Side-chain substitutions in a nanobody against Urinicoccus flavodoxin

The surface that this nanobody covered on Urinicoccus flavodoxin ran from a hydrophobic helix face and neighboring tryptophans, past a histidine, to glycine-rich loops bearing a tyrosine and an aspartate.

The target sequence: MAKKTLVLYFSVNQHTELLAKTIQEKIGADIEAVHPVEEYPDNYNVLVTMIKEQIEKNEIPAAKALEHKLEDYDTILVGTPNWWSHIAPPLLGLMQANKVEGKKVGIFATHIGGGIGGIEEAVKKEWPDNDYLESLEIYGDGGSNRDRLVDEWLEKVNLK

The starting nanobody: QVQLQESGGGLVQPGGSLRLSCAASGFTEDIGLMRWYRQAPGEEREFVAFIPVRNGSTNYADSVKGRFTISRDNGKNTLYLQMNSLKPEDTAVYFCVATGQIEVDSWGQGTQVTVSS

Structure prediction before any mutation:
């Protein structure tokens, strides 16, 4: 059976999306972005306030159904921005609706100084019965260092 | 949104120094990370350095380590890039970038640095 990897991510801007696409291109994975059923507003200040309140109140939005079937993959790489040490709520919503077990799971995150934060714990809480790879965390979009950091991580976790 | 204005660019001899400034205004309390990028003609934008606003360490591209220093003045919402031992390869438009808490970027207009004899 050929190994299949899915890169599954949430992003409101380019940071996490760019990291996800870099990973996908280097290993030839399938890729899918997570979308909340109710779209986030375009106004930046309103969006920041709304997300902070979602996190503080533990409000988890419903996510749209995936096009890819998670059961078809033996490895799932989950990507999220670090929002106040928290996983992006739409990704959490998707994971709550789509339980997986018996897979390799890797976590990658973009941040502005908080590192991985509480993201590992949140992912492992929702998908506990999996074999977890070492996580990747990148400041911003990684800049000119992104390709090297991704290559080093992929070798370390044996996906190249 | 955050507005950014770079200054301090100019023409300098190889081996010289320049100090770039970037003044931030608007919704500045949301800023969590500030960065410098540069772009030489016909090339893609290249990461130079970043500084987290709160927790974390500064970071530099390998090409500028030991020569460039990124810093901030919290009281004035100003980002700096001290550039020493400048080389012709450092010639570029330098951009200030501020990243908000949900990781949305605001970019400055850029300031030209030219290193030539």
């Amino acid at each position: 059976m050929a190994k299949k990897t899915l890169v599954l991510y949430f992003s409101v801007n380019q940071h996490t999306e760019l990291l996800a696409k870099t990973i996908q291109e280097k290993i030839g994975a399938d890729i899918e972005a997570v979308h909340p059923v109710e779209e986030y507003p375009d106004n930046y200040n309103v969006l920041v306030t709304m997300i902070k309140e979602q996190i503080e109140k533990n409000e988890i939005p419903a996510a749209k159904a995936l096009e890819h079937k998670l059961e078809d993959y033996d490895t799932i790489l989950v990507g999220t921005p670090n929002w106040w040490s928290h996983i992006a709520p739409p990704l959490l919503g998707l994971m709550q609706a789509n339980k997986v077990e018996g897979k390799k799971v890797g976590i990658f995150a973009t941040h502005i100084g908080g590192g991985i934060g509480g993201i590992e714990e949140a992912v492992k809480k929702e998908w506990p019965d999996n074999d977890y790879l070492e996580s990747l965390e990148i400041y911003g979009d990684g800049g000119s260092n992104r390709d090297r950091l991704v290559d080093e991580w992929l070798e370390k976790v044996n996906l190249k | 949104q955050v507005q950014l204005q770079e200054s301090g660019g100019g023409l300098v001899q190889p081996g010289g120094s320049l100090r770039l400034s970037c003044a931030a205004s608007g919704f500045t309390e949301d800023i969590g990370l500030m960065r410098w990028y540069r772009q030489a003609p016909g090339e893609e934008r290249e990461f130079v350095a970043f500084i987290p606003v709160r927790n974390g360490s500064t970071n530099y591209a390998d090409s500028v380590k030991g020569r460039f220093t990124i810093s901030r003045d919290n009281g004035k919402n100003t980002l700096y890039l001290q550039m020493n031992s400048l080389k012709p390869e450092d010639t570029a438009v330098y951009f200030c970038v501020a990243t908000g808490q949900i990781e949305v970027d605001s970019w400055g207009q850029g300031t030209q640095v030219t290193v030539s004899s």

Every structure and every effect on binding was computed rather than measured. Residues were numbered sequentially along each chain, not by an antibody scheme. Each design was made from the best so far, called the parent.

1. The first design combined Pro52→Arg, Glu103→Leu and Val104→Tyr. Pro52 had rested on target Tyr139 and Val104 on target Tyr44, while Glu103 had hydrogen-bonded to target Thr110 and the His111 backbone. Expected affinity was essentially unchanged, and the parent stayed. Leu103 packed in the same site without those bonds, and Tyr104 reached target Leu47 and the Asp42 backbone, so gains and losses may have cancelled.

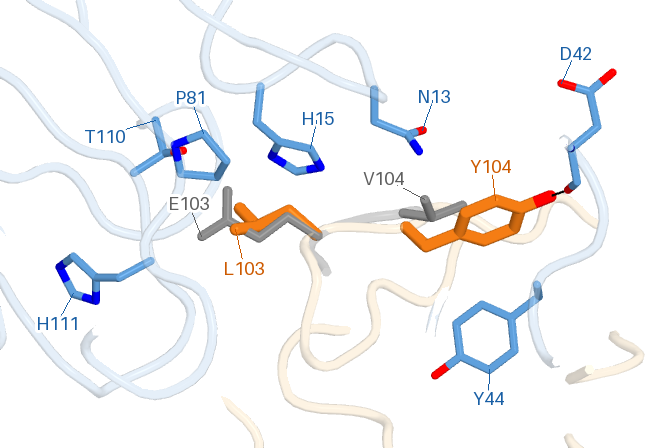
Glu103→Leu and Val104→Tyr, with old side chains in gray, new ones in orange, and target residues including Tyr44 and Thr110 in blue. In every panel, a dashed line is a polar contact in that particular model; the discussion ignores those that don't recur across predictions.

2. Next came Arg35→Tyr and Val104→Glu. Arg35, in CDR1, had formed a hydrogen bond to target His15 and a salt bridge with Asp141; Val104, in CDR3, had touched target Tyr44. The pair was expected to enhance affinity and was carried forward. Tyr35 bonded to the target's Asp141 backbone, Glu104 still met Tyr44, and binder Leu33 gained target Tyr139. These contacts did not clearly explain the gain.

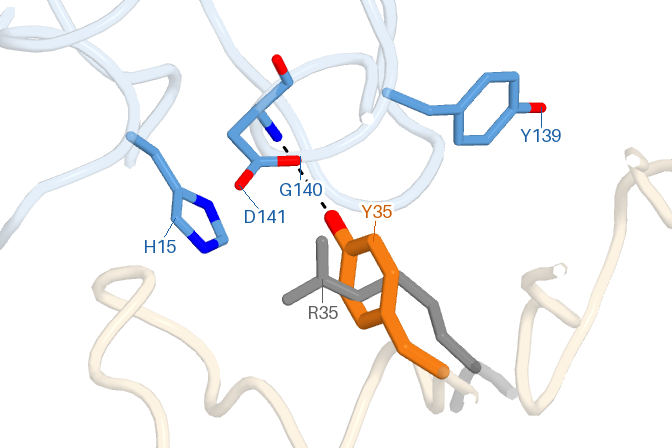
Arg35→Tyr beside target His15, Tyr139 and Asp141.

3. Gly32→Leu, Phe50→Pro and Ile102→Ser touched each CDR. Gly32 had grazed target Ile112, Phe50 had lain on target Tyr139, and Ile102 had nestled among target Tyr44, Leu47, Val48, Ile51, Trp83 and Trp84. The substitutions were expected to reduce affinity greatly and were dropped. No reliable complex emerged. Serine probably suited that hydrophobic pocket poorly, though the other changes could have contributed.

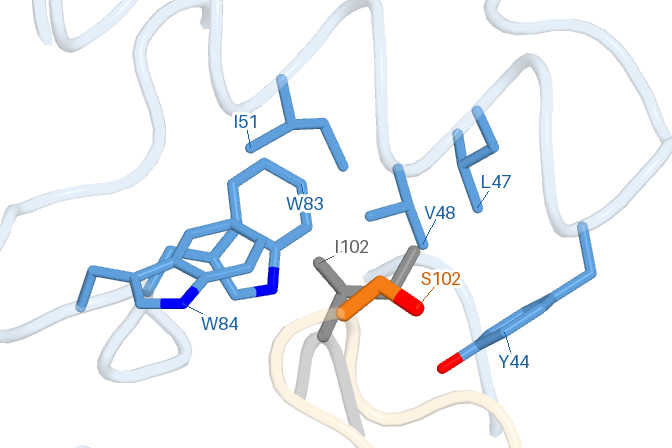
Ile102→Ser among target Leu47, Val48, Ile51, Trp83 and Trp84.

4. This design carried Phe27→Gln, Asn55→Tyr and Glu103→Leu. Phe27 had brushed target Tyr44 and Asn45, Asn55 had lacked a steady partner, and Glu103 had bonded to target Asn13, Thr110 and His111. A large enhancement of affinity was expected, and it became the parent. Gln27 hydrogen-bonded to target Asn45, Tyr55 covered target Gly113, and Leu103 met target Tyr44, while bonds to target Asp141 disappeared. Since Leu103 had also appeared in the neutral first design, its companions plausibly mattered.

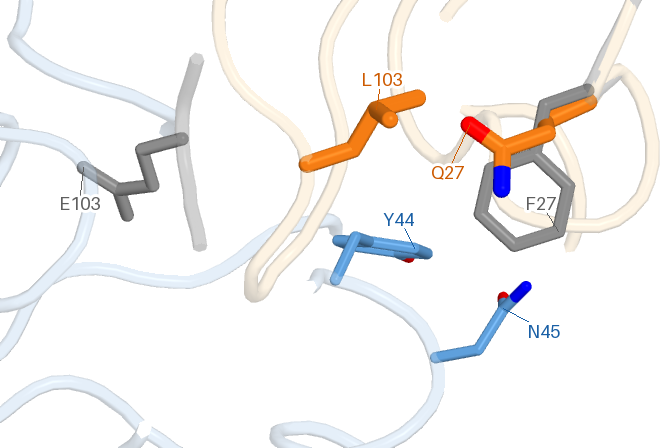
Glu103→Leu and Phe27→Gln near target Tyr44 and Asn45, with the old binder laid onto the new pose.

5. Asp30→Phe, Tyr55→Asn and Ile102→Pro followed. Asp30 had hydrogen-bonded to target Tyr44, Tyr55 had covered target Gly113, and Ile102 had filled the hydrophobic pocket, its backbone bonding to target Asn13. Expected affinity fell sharply, so the parent stood. The binder could not be placed with confidence. Proline, lacking an amide hydrogen, may have distorted CDR3, but its effect was not isolated.

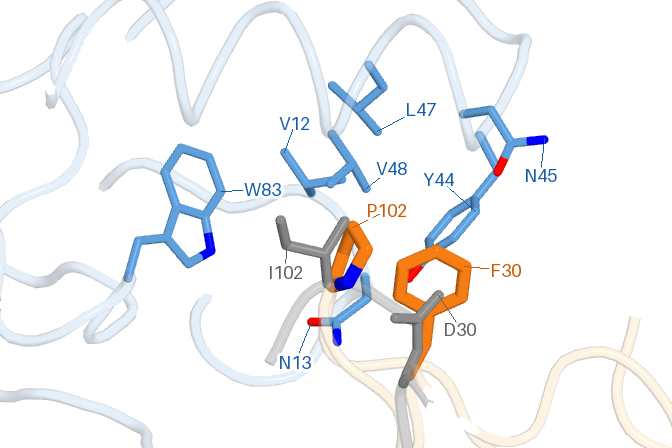
Ile102→Pro and Asp30→Phe, laid onto the parent's pose, near target Asn13, Tyr44 and Trp83.

6. Glu29→Asp came with Tyr35→Arg and Glu104→Phe. Glu29 had made no lasting contact, Tyr35 now only skimmed target Tyr139 and Gly140, and Glu104 lay against target Asn13. Together they were expected to enhance affinity, giving a new parent. The pose shifted: Arg35 regained its salt bridge with target Asp141, and Phe104 packed against target Tyr44, while Asp29 stayed unengaged. Charge pairing and aromatic packing were both plausible contributors.

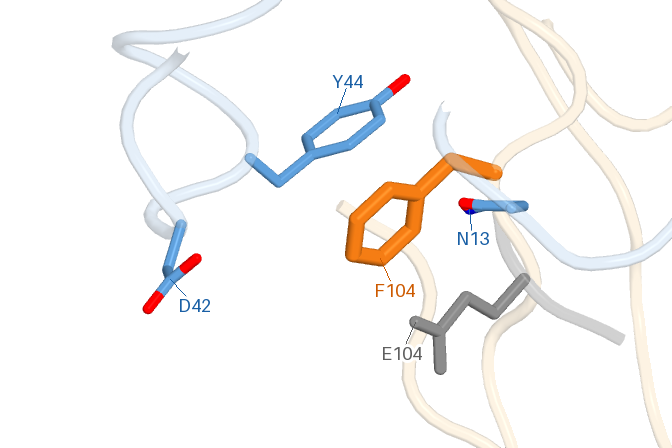
Glu104→Phe with target Asn13, Asp42 and Tyr44.

7. The next substitutions were Tyr55→Leu, Asn59→Ser and Asp105→Glu. Tyr55 had contacted target Gly113 and Tyr139, Asn59 had hydrogen-bonded to target Gly142 and Ser144, and Asp105 to target His15. They were expected to reduce affinity severely and were discarded. No dependable pose remained to inspect. Perhaps the hydrogen bonds required a precise reach, with serine too short or glutamate too long.

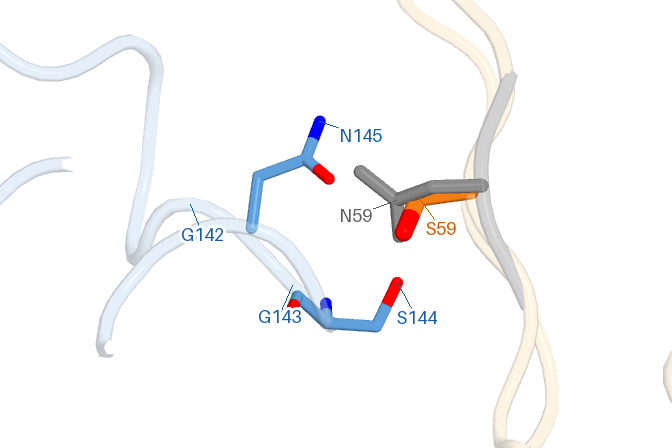
Asn59→Ser, laid onto the parent's pose, beside target Gly142 through Asn145.

8. Pro52→Arg, Leu103→Gly and Phe104→Tyr were tried together. Pro52 had touched target Tyr139, Leu103 target His15, Thr110 and His111, and Phe104 target Tyr44. A large reduction in affinity was expected, leaving the parent in place. The binding geometry was uncertain. Arg52 and Tyr104 had been tolerated in the first design, albeit on another parent, so suspicion fell on glycine, which removed a packing side chain.

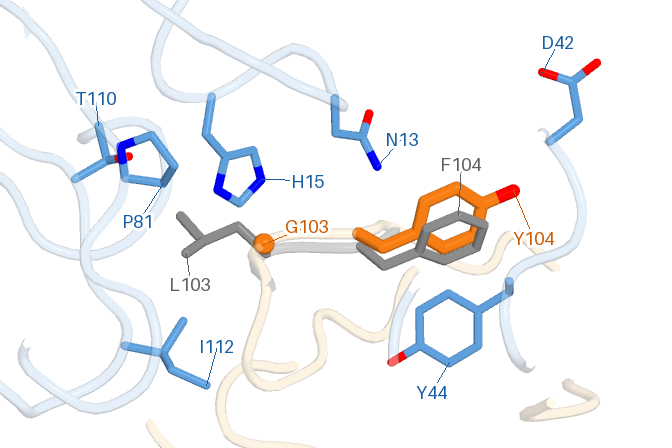
Leu103→Gly and Phe104→Tyr with target His15, Tyr44 and Thr110.

9. Gly32→Arg was paired with Leu103→Phe. The Gly32 backbone had bonded to target Tyr139, and Leu103 had occupied the site beside target His15. This design was expected to reduce affinity greatly and was set aside. Phe103 additionally reached target Pro81 and Ile112, and Arg32 also met Ile112, but binder residues 32 and 54 lost their backbone bonds to Tyr139. Extra bulk at either substituted position may have disturbed that close approach.

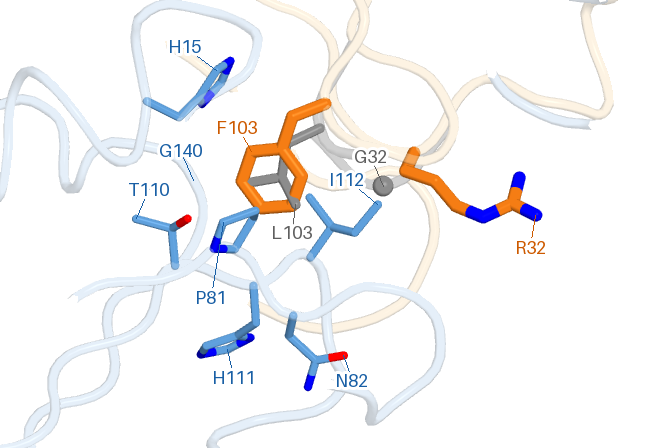
Leu103→Phe and Gly32→Arg with target His15, Pro81 and Ile112.

10. Another design introduced Pro52→Leu, Asn59→Gln and Phe104→Asn. The old residues had engaged target Tyr139, the Gly142–Asn145 stretch and Tyr44, respectively. Predicted affinity dropped steeply, and the parent was retained. Leu52 and Asn104 kept those tyrosine contacts, but Gln59 bonded only to target Asn145, and binder Gly32 and Leu33 let go of Tyr139. A looser hold on these target loops was a likely cause.

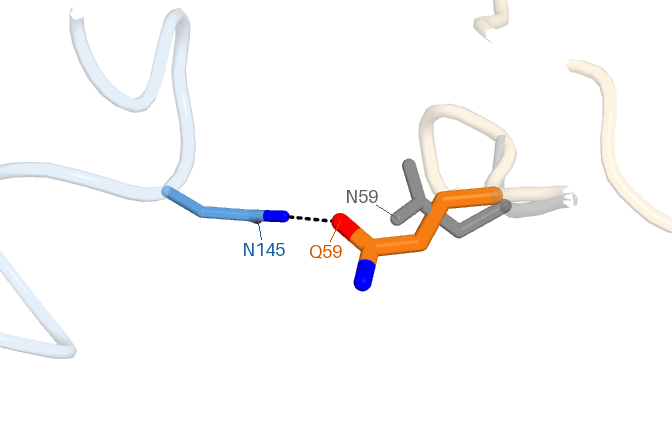
Asn59→Gln beside target Asn145, with the old binder laid onto the new pose.

11. Then came Asp30→Arg, Arg54→Lys and Ile102→Leu. Asp30 had by now only grazed target Tyr44 and Ile112, Arg54 had bonded to target Ile112 and Tyr139, and Ile102 had sat in the hydrophobic pocket. Affinity was expected to stay about level, and the parent was unchanged. Leu102 retained most of the pocket contacts and Lys54 the backbone bond to target Tyr139, suggesting that similar chemistry sufficed here.

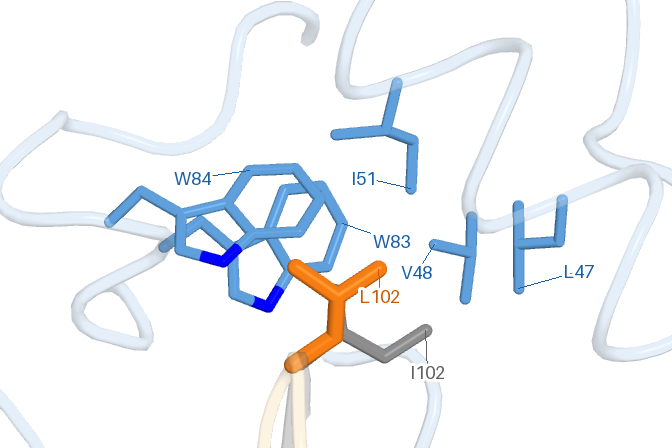
Ile102→Leu among target Leu47, Val48, Ile51, Trp83 and Trp84.

12. Gln27→Phe, Tyr55→Asp and Phe104→Tyr formed the next set. Gln27 had lightly touched target Tyr44 and Asn45, Tyr55 had covered target Gly113 and Tyr139, and Phe104 had leaned on target Tyr44. The set was expected to reduce affinity sharply and was not kept. Tyr104 added target Leu47, but Asp55 scarcely reached Tyr139, and binder Gly32 and Arg54 lost their backbone bonds to it. Removing the ring at 55 may have unsettled that region.

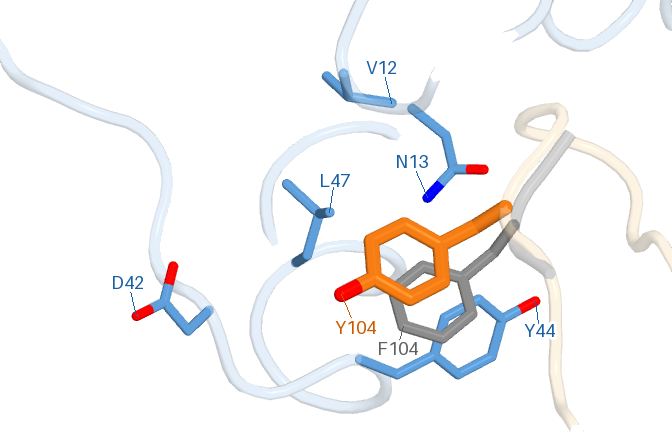
Phe104→Tyr near target Asp42, Tyr44 and Leu47.

13. Asn59→Ile was joined by Gly100→Pro and Asp105→Gly. Asn59 had bonded to target Gly142 and Ser144, Gly100 had brushed target Ile112, and Asp105 had bonded to target His15. With a large reduction in affinity expected, the parent remained. Prediction gave no trustworthy arrangement. The loss of hydrogen-bonding side chains, or a proline stiffening CDR3, could have been responsible.

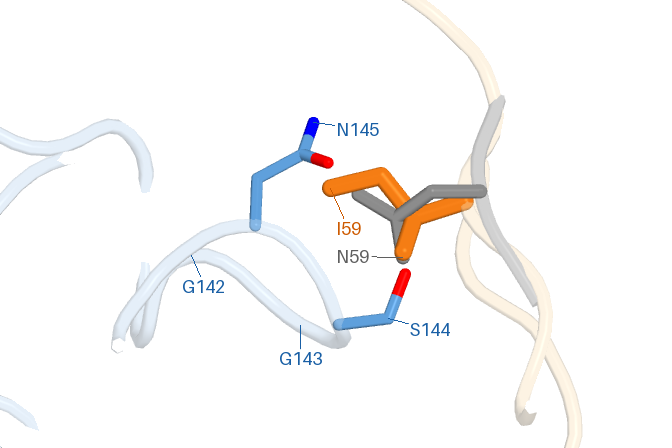
Asn59→Ile, laid onto the parent's pose, beside target Gly142 through Asn145.

14. Phe50→Asp, Val53→Ile and Arg54→Tyr all lay in CDR2. Phe50 had covered target Tyr139, Gly142 and Gly143, Val53 had skimmed Tyr139, and Arg54 had bonded to target Ile112 and Tyr139. These changes were expected to reduce affinity greatly and went no further. No convincing pose was found. Asp50 may have sacrificed packing while placing negative charge near target Asp141.

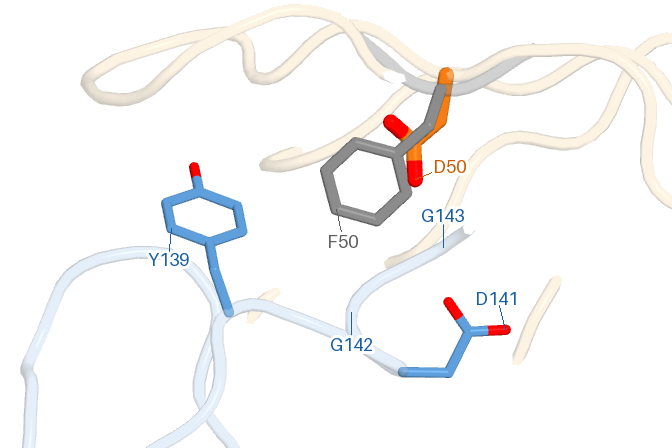
Phe50→Asp, laid onto the parent's pose, near target Tyr139, Asp141, Gly142 and Gly143.

15. Gly32→Lys and Leu33→Phe accompanied Asn59→Leu. Gly32 and Leu33 had engaged target Tyr139, and Asn59 the target's Gly142–Asn145 stretch. Expected affinity was far lower, so the parent held. The complex could not be modelled reliably. Crowding in CDR1 and leucine's inability to form side-chain hydrogen bonds were both possible reasons.

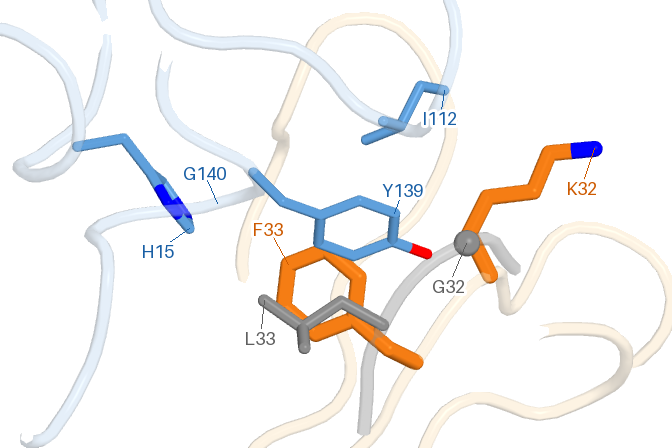
Leu33→Phe and Gly32→Lys with target His15, Ile112, Tyr139 and Gly140.

The best overall was design 6, expected to enhance affinity greatly over the start. It carried Phe27→Gln, Glu29→Asp, Asn55→Tyr, Glu103→Leu and Val104→Phe, with Arg35 restored, and its interface was predicted with confidence.

Its sequence: QVQLQESGGGLVQPGGSLRLSCAASGQTDDIGLMRWYRQAPGEEREFVAFIPVRYGSTNYADSVKGRFTISRDNGKNTLYLQMNSLKPEDTAVYFCVATGQILFDSWGQGTQVTVSS

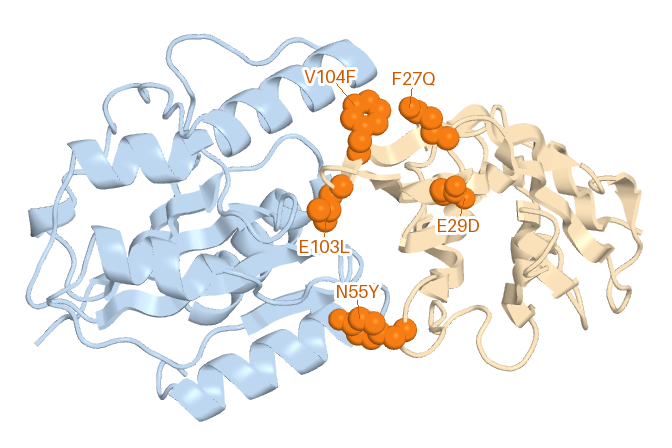
The whole final complex, with the target pale blue, the binder pale orange, and side chains that differ from the start as orange spheres.

What, then, did this target want? Substitutions always came in groups, so each preference was an inference. In CDR3, the predictions favored isoleucine or leucine at 102 for the pocket between the target's helix and Trp83 and Trp84. They also favored leucine at 103 beside target His15 and Thr110, phenylalanine at 104 against target Tyr44, and aspartate at 105 bonding to His15.

Along the target's Tyr139–Asn145 stretch, they favored aromatic rings at binder positions 50 and 55, glycine at 32 for a close backbone approach, Arg35 and Tyr37 facing target Asp141, and the short amide of Asn59. The changes to avoid, each seen only in designs with much lower predicted affinity, included serine or proline at 102, glycine or phenylalanine at 103, bulk at 32, aspartate at 50 or 55, and every replacement tried for Asn59.